An antibody against the disintegrin domain of human ADAM2

The surface that concerned us lay on the disintegrin domain of human disintegrin and metalloproteinase domain-containing protein 2, or ADAM2. The patch covered by the modelled antibody was mostly loops, rich in cysteine and glutamate, together with a short helical stretch bearing leucine and isoleucine.

The target had this sequence: QAVCGNAKLEAGEECDCGTEQDCALIGETCCDIATCRFKAGSNCAEGPCCENCLFMSKERMCRPSFEECDLPEYCNGSSASCPENHYVQT

The binder began as this pair of heavy-chain and light-chain variable domains: VH: EVQLVQSGAEVKKPGASVKVSCKASGYTFSRLSIHWVRQAPGQGLEWIGYIYPGEDFTTYRRKFQGRVTMTADTSTSTVYMELSSLRSEDTAVYYCARKKQNRAAFDYWGQGTLVTVSS VL: DVQVTQSPSSLSASVGDRVTITCRSSQSLLASNGKNLLSWYLHKPGKAPQLLIYEASNRASGVPDRFSGSGSGTDFTLTISSLQPEDFATYYCQQTYPFPYTFGQGTKVEIK

Structure prediction before any mutation:
Amino acid sequence: QAVCGNAKLEAGEECDCGTEQDCALIGETCCDIATCRFKAGSNCAEGPCCENCLFMSKERMCRPSFEECDLPEYCNGSSASCPENHYVQT
Amino acid sequence: EVQLVQSGAEVKKPGASVKVSCKASGYTFSRLSIHWVRQAPGQGLEWIGYIYPGEDFTTYRRKFQGRVTMTADTSTSTVYMELSSLRSEDTAVYYCARKKQNRAAFDYWGQGTLVTVSS
Amino acid sequence: DVQVTQSPSSLSASVGDRVTITCRSSQSLLASNGKNLLSWYLHKPGKAPQLLIYEASNRASGVPDRFSGSGSGTDFTLTISSLQPEDFATYYCQQTYPFPYTFGQGTKVEIK
Repeated sequence: QAVCGNAKLEAGEECDCGTEQDCALIGETCCDIATCRFKAGSNCAEGPCCENCLFMSKERMCRPSFEECDLPEYCNGSSASCPENHYVQT
Repeated sequence: EVQLVQSGAEVKKPGASVKVSCKASGYTFSRLSIHWVRQAPGQGLEWIGYIYPGEDFTTYRRKFQGRVTMTADTSTSTVYMELSSLRSEDTAVYYCARKKQNRAAFDYWGQGTLVTVSS
Repeated sequence: DVQVTQSPSSLSASVGDRVTITCRSSQSLLASNGKNLLSWYLHKPGKAPQLLIYEASNRASGVPDRFSGSGSGTDFTLTISSLQPEDFATYYCQQTYPFPYTFGQGTKVEIK
């Protein structure tokens, strides 16, 4: 069963930073601690593409190019996670 | 209280590897990324990369790719940075730093680990 | 890579002086969420860097009111309204918009 406030992201929760003290220690400002839903105007709380409670878009490179055939990855404005790696064939 | 505690100073020869640890306490370890920054003698600060322990996700600055590996042990709340093929120019104080939740800033830093690379 | 360049590289000042340090970015740091992703740090020898200002103008917790940040886009300023003895240090700006994150070269504030 989902338990809001146990610091585990469970079904029916959008976010869960733990107890009030836990949330304060990480500076959580995106999650409503009482409901485990994002606060109004927020669509994420954590992730490499989450900043100021909002998804980052193409201006944020979340993974730079590693090798010659490897393309950099950019945030896409709809997910807190970095997109999967892409390669260029030449 | 939030704390990042790093392992002690290391002296290495060129071509060797070094592994620096950074133990985090006082917050939920998996929630925030840990970044590594170094400062060579007489130089400014240089970002190396980061690890996001909650998603086993890493990103490294291009000049370090192929030589740096960052890992996390969630059972001990510890991040490790390993730098291989050491050169004299890798002599520096290495810092781990916690990125502030949803902010573009490092709010807590480790005390620093001096790594000296000399023949 | 985005370069951030500080001016001046060093300065001498007396306690009580107003000090201004500038940081110029090679591209805009204004993100789509309306925030300028630039931070300022204080660094003393033998100690870890200390966050002063984040998002261009927000003081970090515990940072005295004499520190203020301003600017937008590519031009940013750190101001110390009345320099105190503990403020003699090296100051760094940092952009955290695109990777790799980059720091300015530093501004050393020395006692006159």

Numbering ran sequentially along each chain, without an antibody numbering scheme. Every structure and every effect on binding was computed, not measured. Each candidate was built from the baseline, meaning the best design so far, and compared with it.

We began with A to Y at light-chain position 31, in CDR-L1, and this candidate was expected to be a slightly stronger binder. The starting antibody could not be placed reliably on the target, so there were no earlier contacts to compare. The tyrosine lay against target M56 and E59 and hydrogen-bonded to the backbone of target S57. Its ring and hydroxyl plausibly offered a hold that alanine could not. This became the baseline.

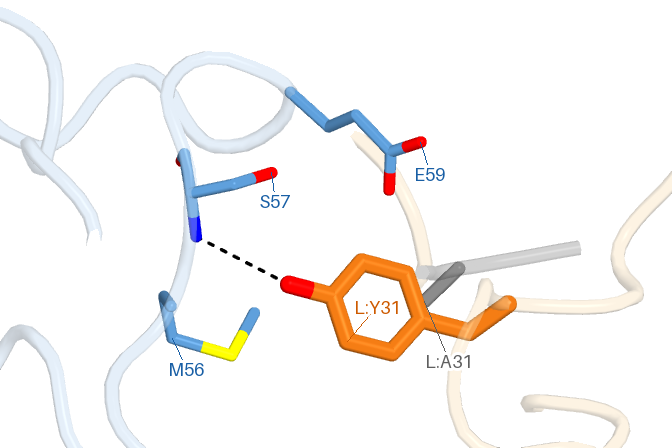
A to Y at light-chain position 31, with the old side chain in gray, the new one in orange, and target M56, S57 and E59 in blue. Only one of the repeated predictions is pictured each time, with dashes for its possible hydrogen bonds; only those that persist from model to model count as bonds in the text.

With T to V at heavy-chain position 28, in CDR-H1, expected binding was essentially unchanged. Threonine had only grazed target I26, and the similarly sized valine only grazed target A7 and I26. Some contacts shifted elsewhere, but this position seemed too peripheral for the substitution to matter. The threonine stayed.

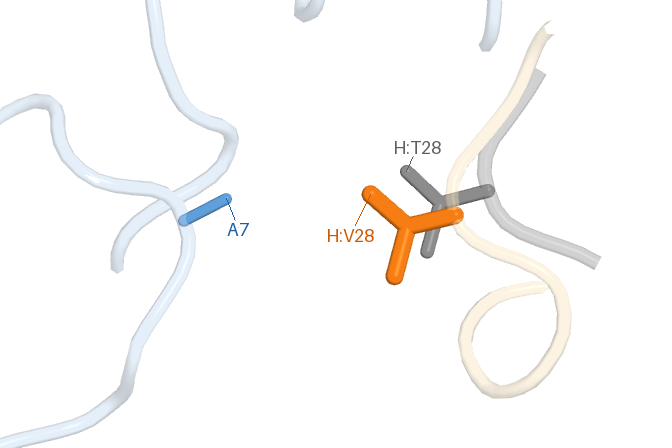
T to V at heavy-chain position 28, shown with target A7.

The next candidate combined R to L at heavy-chain position 98, in CDR-H3, with Y to S at light-chain position 97, in CDR-L3. It was expected to be a weaker binder. The arginine had hydrogen-bonded to the backbone of target L25, while the tyrosine had bonded to target E59 and, through its own backbone, to target R60. Afterward, the antibody's placement was uncertain. Leucine's side chain cannot donate a hydrogen bond and serine has far less reach than tyrosine, so either could have been responsible. Neither was kept.

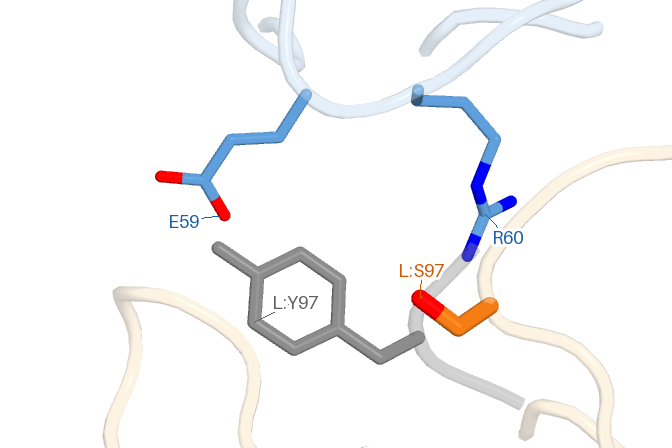
Y to S at light-chain position 97, shown with target E59 and R60.

N to F at heavy-chain position 102, in CDR-H3, gave a binder expected to be about as strong as the baseline. Asparagine had rested against target C30 and E51 and formed hydrogen bonds with the backbone of target A45 and N52. With phenylalanine, no dependable arrangement emerged, so the contacts could not explain the even result. The baseline stood.

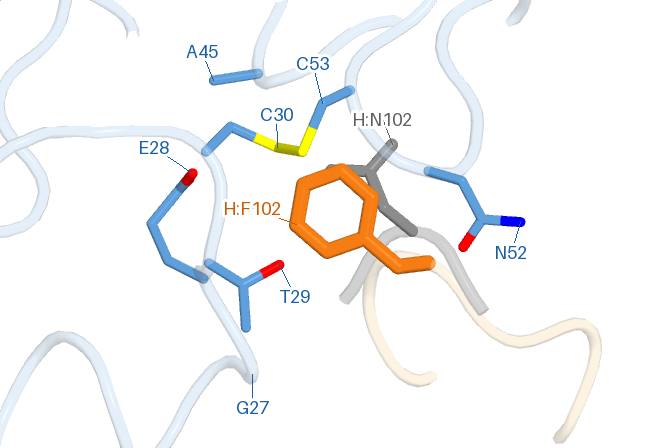
N to F at heavy-chain position 102, with target residues including C30, A45 and N52.

After P to N at light-chain position 98, in CDR-L3, the expectation was a slightly stronger binder. Proline had made no consistent contact, whereas asparagine hydrogen-bonded to target R60. A polar side chain apparently suited this loop, though losses elsewhere may have limited the gain. These included the hydrogen bonds from heavy-chain R103 to target N52 and from the backbone of light-chain T96 to target R60. The substitution was carried forward.

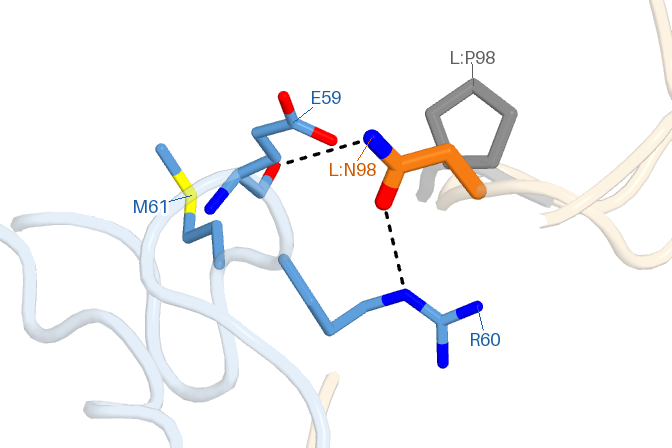
P to N at light-chain position 98, shown with target E59, R60 and M61.

N to L at heavy-chain position 102 was expected to make the binder neither stronger nor weaker. In this baseline, asparagine sat against target C30 and N52. Leucine preserved that packing and added target T29, while heavy-chain F57 lost contact with target R63. Taken with the phenylalanine result, this suggested that a greasier side chain bought little here. Asparagine remained.

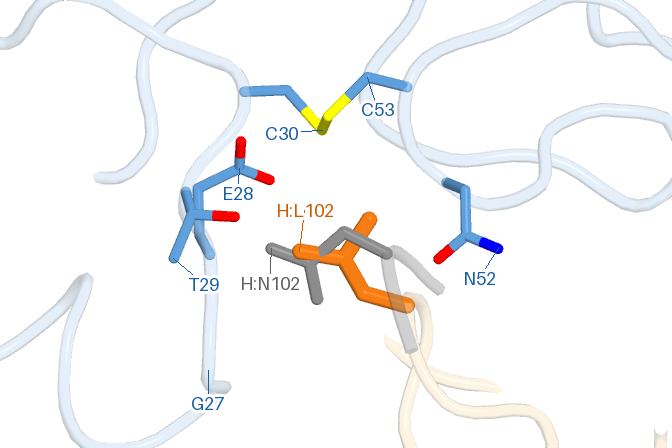
N to L at heavy-chain position 102, with target residues including T29, C30 and N52.

Next door in CDR-H3 came Q to R at heavy-chain position 101, and this candidate was expected to be a stronger binder. Glutamine had merely brushed target A45 and E46. Arginine stretched along target I26, G27 and E28, formed salt bridges with target E28 and E46, and hydrogen-bonded to the backbone of target A45. A long, positive side chain seemed well matched to this acidic spot. Target N52 also gained hydrogen bonds with heavy-chain N102 and R103 and with light-chain E55. The arginine joined the baseline.

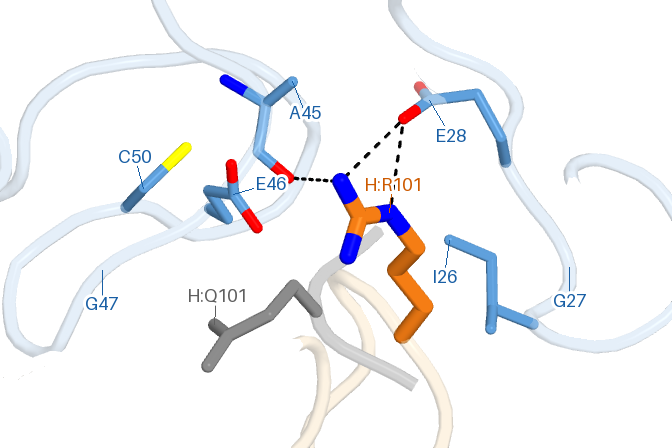
Q to R at heavy-chain position 101, with target residues including I26, E28, A45 and E46.

At that same site, R to V at heavy-chain position 101 was expected to produce a weaker binder. Valine still touched target I26 and E28, but the salt bridges and the bond to the target backbone were gone. Nearby, heavy-chain Y27 lost contact with target L25. This supported the inference that arginine's charge and reach mattered beyond simple packing, and arginine was retained.

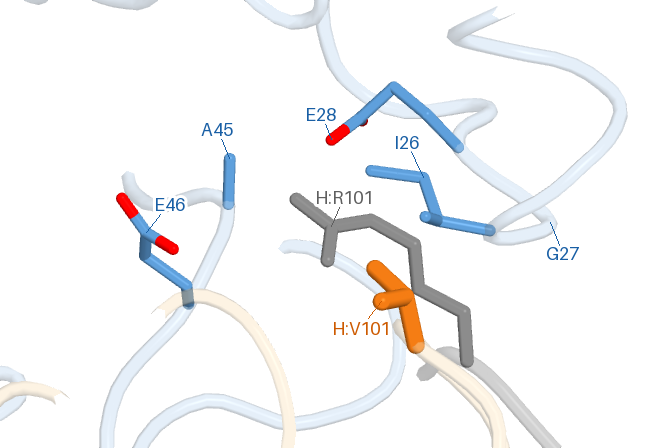
R to V at heavy-chain position 101, with target residues including I26, E28 and E46.

The candidate with E to T at light-chain position 55, in CDR-L2, was expected to be a far weaker binder. Glutamate had hydrogen-bonded to target N52, and with threonine the complex could no longer be modelled with confidence. Threonine was probably too short to keep that bond, and it also removed a charge, although the lost contact alone did not fully explain so large a drop. Glutamate stayed.

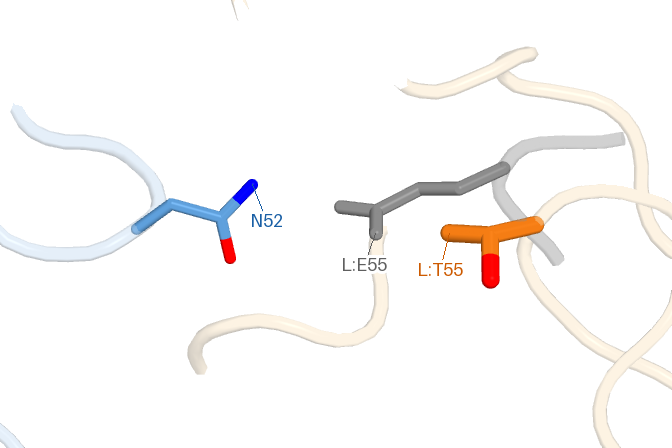
E to T at light-chain position 55, shown with target N52.

For N to L at light-chain position 98, a weaker binder was expected. Asparagine had by now been hydrogen-bonding to the backbone of target E59 and M61. Leucine, similar in size but without the amide, only leaned on target M61. The bond from heavy-chain T59 to the backbone of target C62 also disappeared. This stretch of target backbone appeared to prefer a polar partner, and the substitution was dropped.

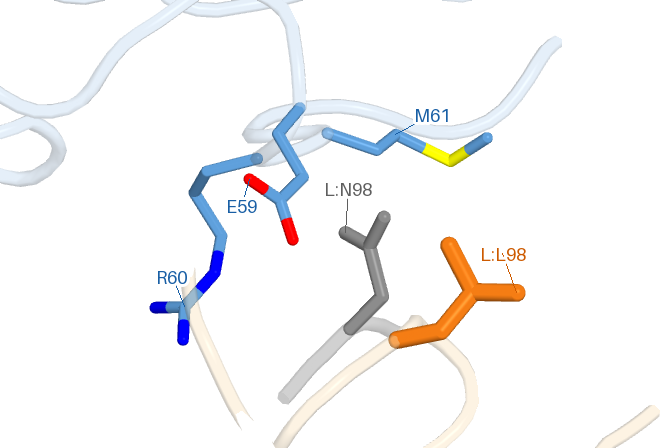
N to L at light-chain position 98, shown with target E59, R60 and M61.

L to F at heavy-chain position 32, in CDR-H1, was expected to give a much weaker binder. Leucine had nestled against I26 on the target's helix, and phenylalanine left the binding arrangement unresolved. Since both are hydrophobic, shape was the likelier problem: the rigid ring may have crowded the helix or the antibody's own loops. Leucine was kept.

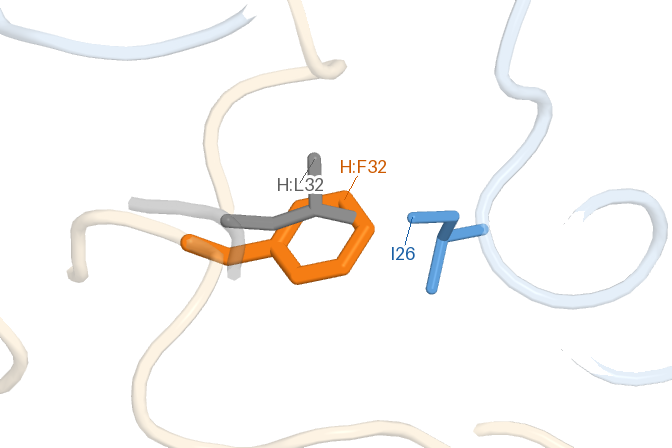
L to F at heavy-chain position 32, shown with target I26.

Another candidate paired R to M at heavy-chain position 31, in CDR-H1, with F to I at light-chain position 99, in CDR-L3. Together they were expected to make a stronger binder. The arginine had touched target I26, bonded to the backbone of target D16 and formed a salt bridge with target E46. Methionine gave up those polar links and settled against the nonpolar target residues A7, C17 and I26. In the light chain, phenylalanine had contacted target M61 and C62, and isoleucine extended that contact to target R63 and P64. Better-fitting hydrophobic packing was a reasonable explanation, but neither substitution could be credited alone. Both entered the baseline.

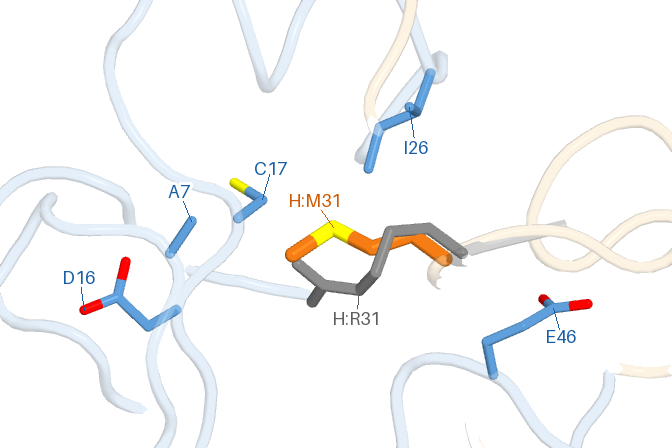
R to M at heavy-chain position 31, shown with target A7, D16, C17, I26 and E46.

With I to Y at light-chain position 99, the antibody was expected to be a weaker binder. Isoleucine had covered target M61 through P64, whereas tyrosine met only target R60. Among other shifts, heavy-chain Y52 came away from target G47 and P48. The bulkier, hydroxyl-tipped ring apparently could not sit where isoleucine had, and the baseline was unchanged.

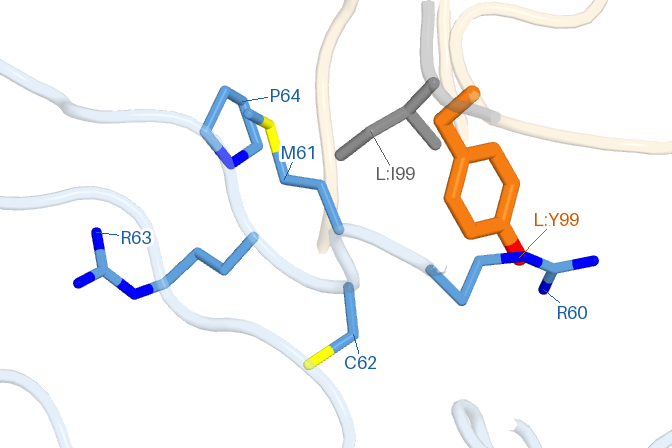
I to Y at light-chain position 99, shown with target R60 through P64.

A to P at heavy-chain position 104, in CDR-H3, yielded what was expected to be a stronger binder. Alanine had scarcely reached target E51, while proline's ring pressed against it. Elsewhere, heavy-chain E55 gained packing against target S81. Proline may have filled a small gap and stiffened the loop in a useful shape. It was adopted.

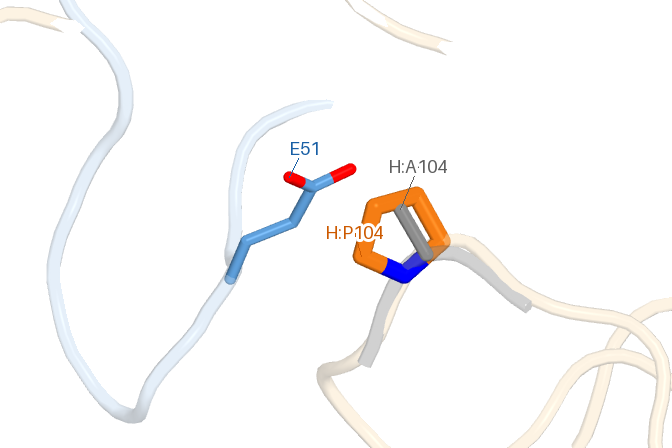
A to P at heavy-chain position 104, shown with target E51.

That candidate was the best overall, having acquired heavy-chain M31, R101 and P104 and light-chain Y31, N98 and I99. It was expected to be a far stronger binder than the starting antibody, although confidence in its predicted interface was only moderate.

Its sequence was: VH: EVQLVQSGAEVKKPGASVKVSCKASGYTFSMLSIHWVRQAPGQGLEWIGYIYPGEDFTTYRRKFQGRVTMTADTSTSTVYMELSSLRSEDTAVYYCARKKRNRPAFDYWGQGTLVTVSS VL: DVQVTQSPSSLSASVGDRVTITCRSSQSLLYSNGKNLLSWYLHKPGKAPQLLIYEASNRASGVPDRFSGSGSGTDFTLTISSLQPEDFATYYCQQTYNIPYTFGQGTKVEIK

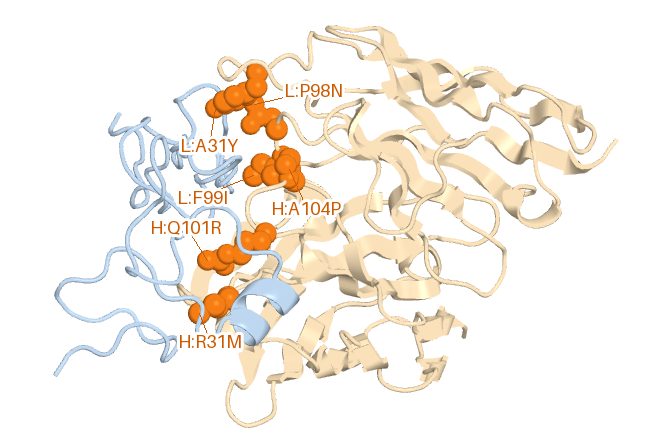
The whole final complex, with the target in pale blue, the binder in pale orange, and the side chains that differed from the start as orange spheres.

So what did this target want from a binder? Around target E28 and E46, the predictions favored a long, positive side chain at heavy-chain position 101, where arginine outdid both glutamine and valine. Against target I26 they favored leucine at heavy-chain position 32, and against target E51, proline at heavy-chain position 104. Target N52 appeared to need a hydrogen-bonding partner with glutamate's reach at light-chain position 55.

Along the target loop from M56 to P64, the predictions leaned toward tyrosine at light-chain position 31 and an amide able to bond with backbone at light-chain position 98. They also favored nonaromatic hydrophobic side chains at light-chain position 99 and heavy-chain position 31, though that gain was seen only as a pair. More hydrophobic residues at heavy-chain positions 28 and 102 made no appreciable difference.

The predictions argued against phenylalanine at heavy-chain position 32, tyrosine at light-chain position 99, and replacing heavy-chain R98 and light-chain Y97 together. They also disfavored short or nonpolar replacements for the polar anchors, heavy-chain R101 and light-chain E55 and N98.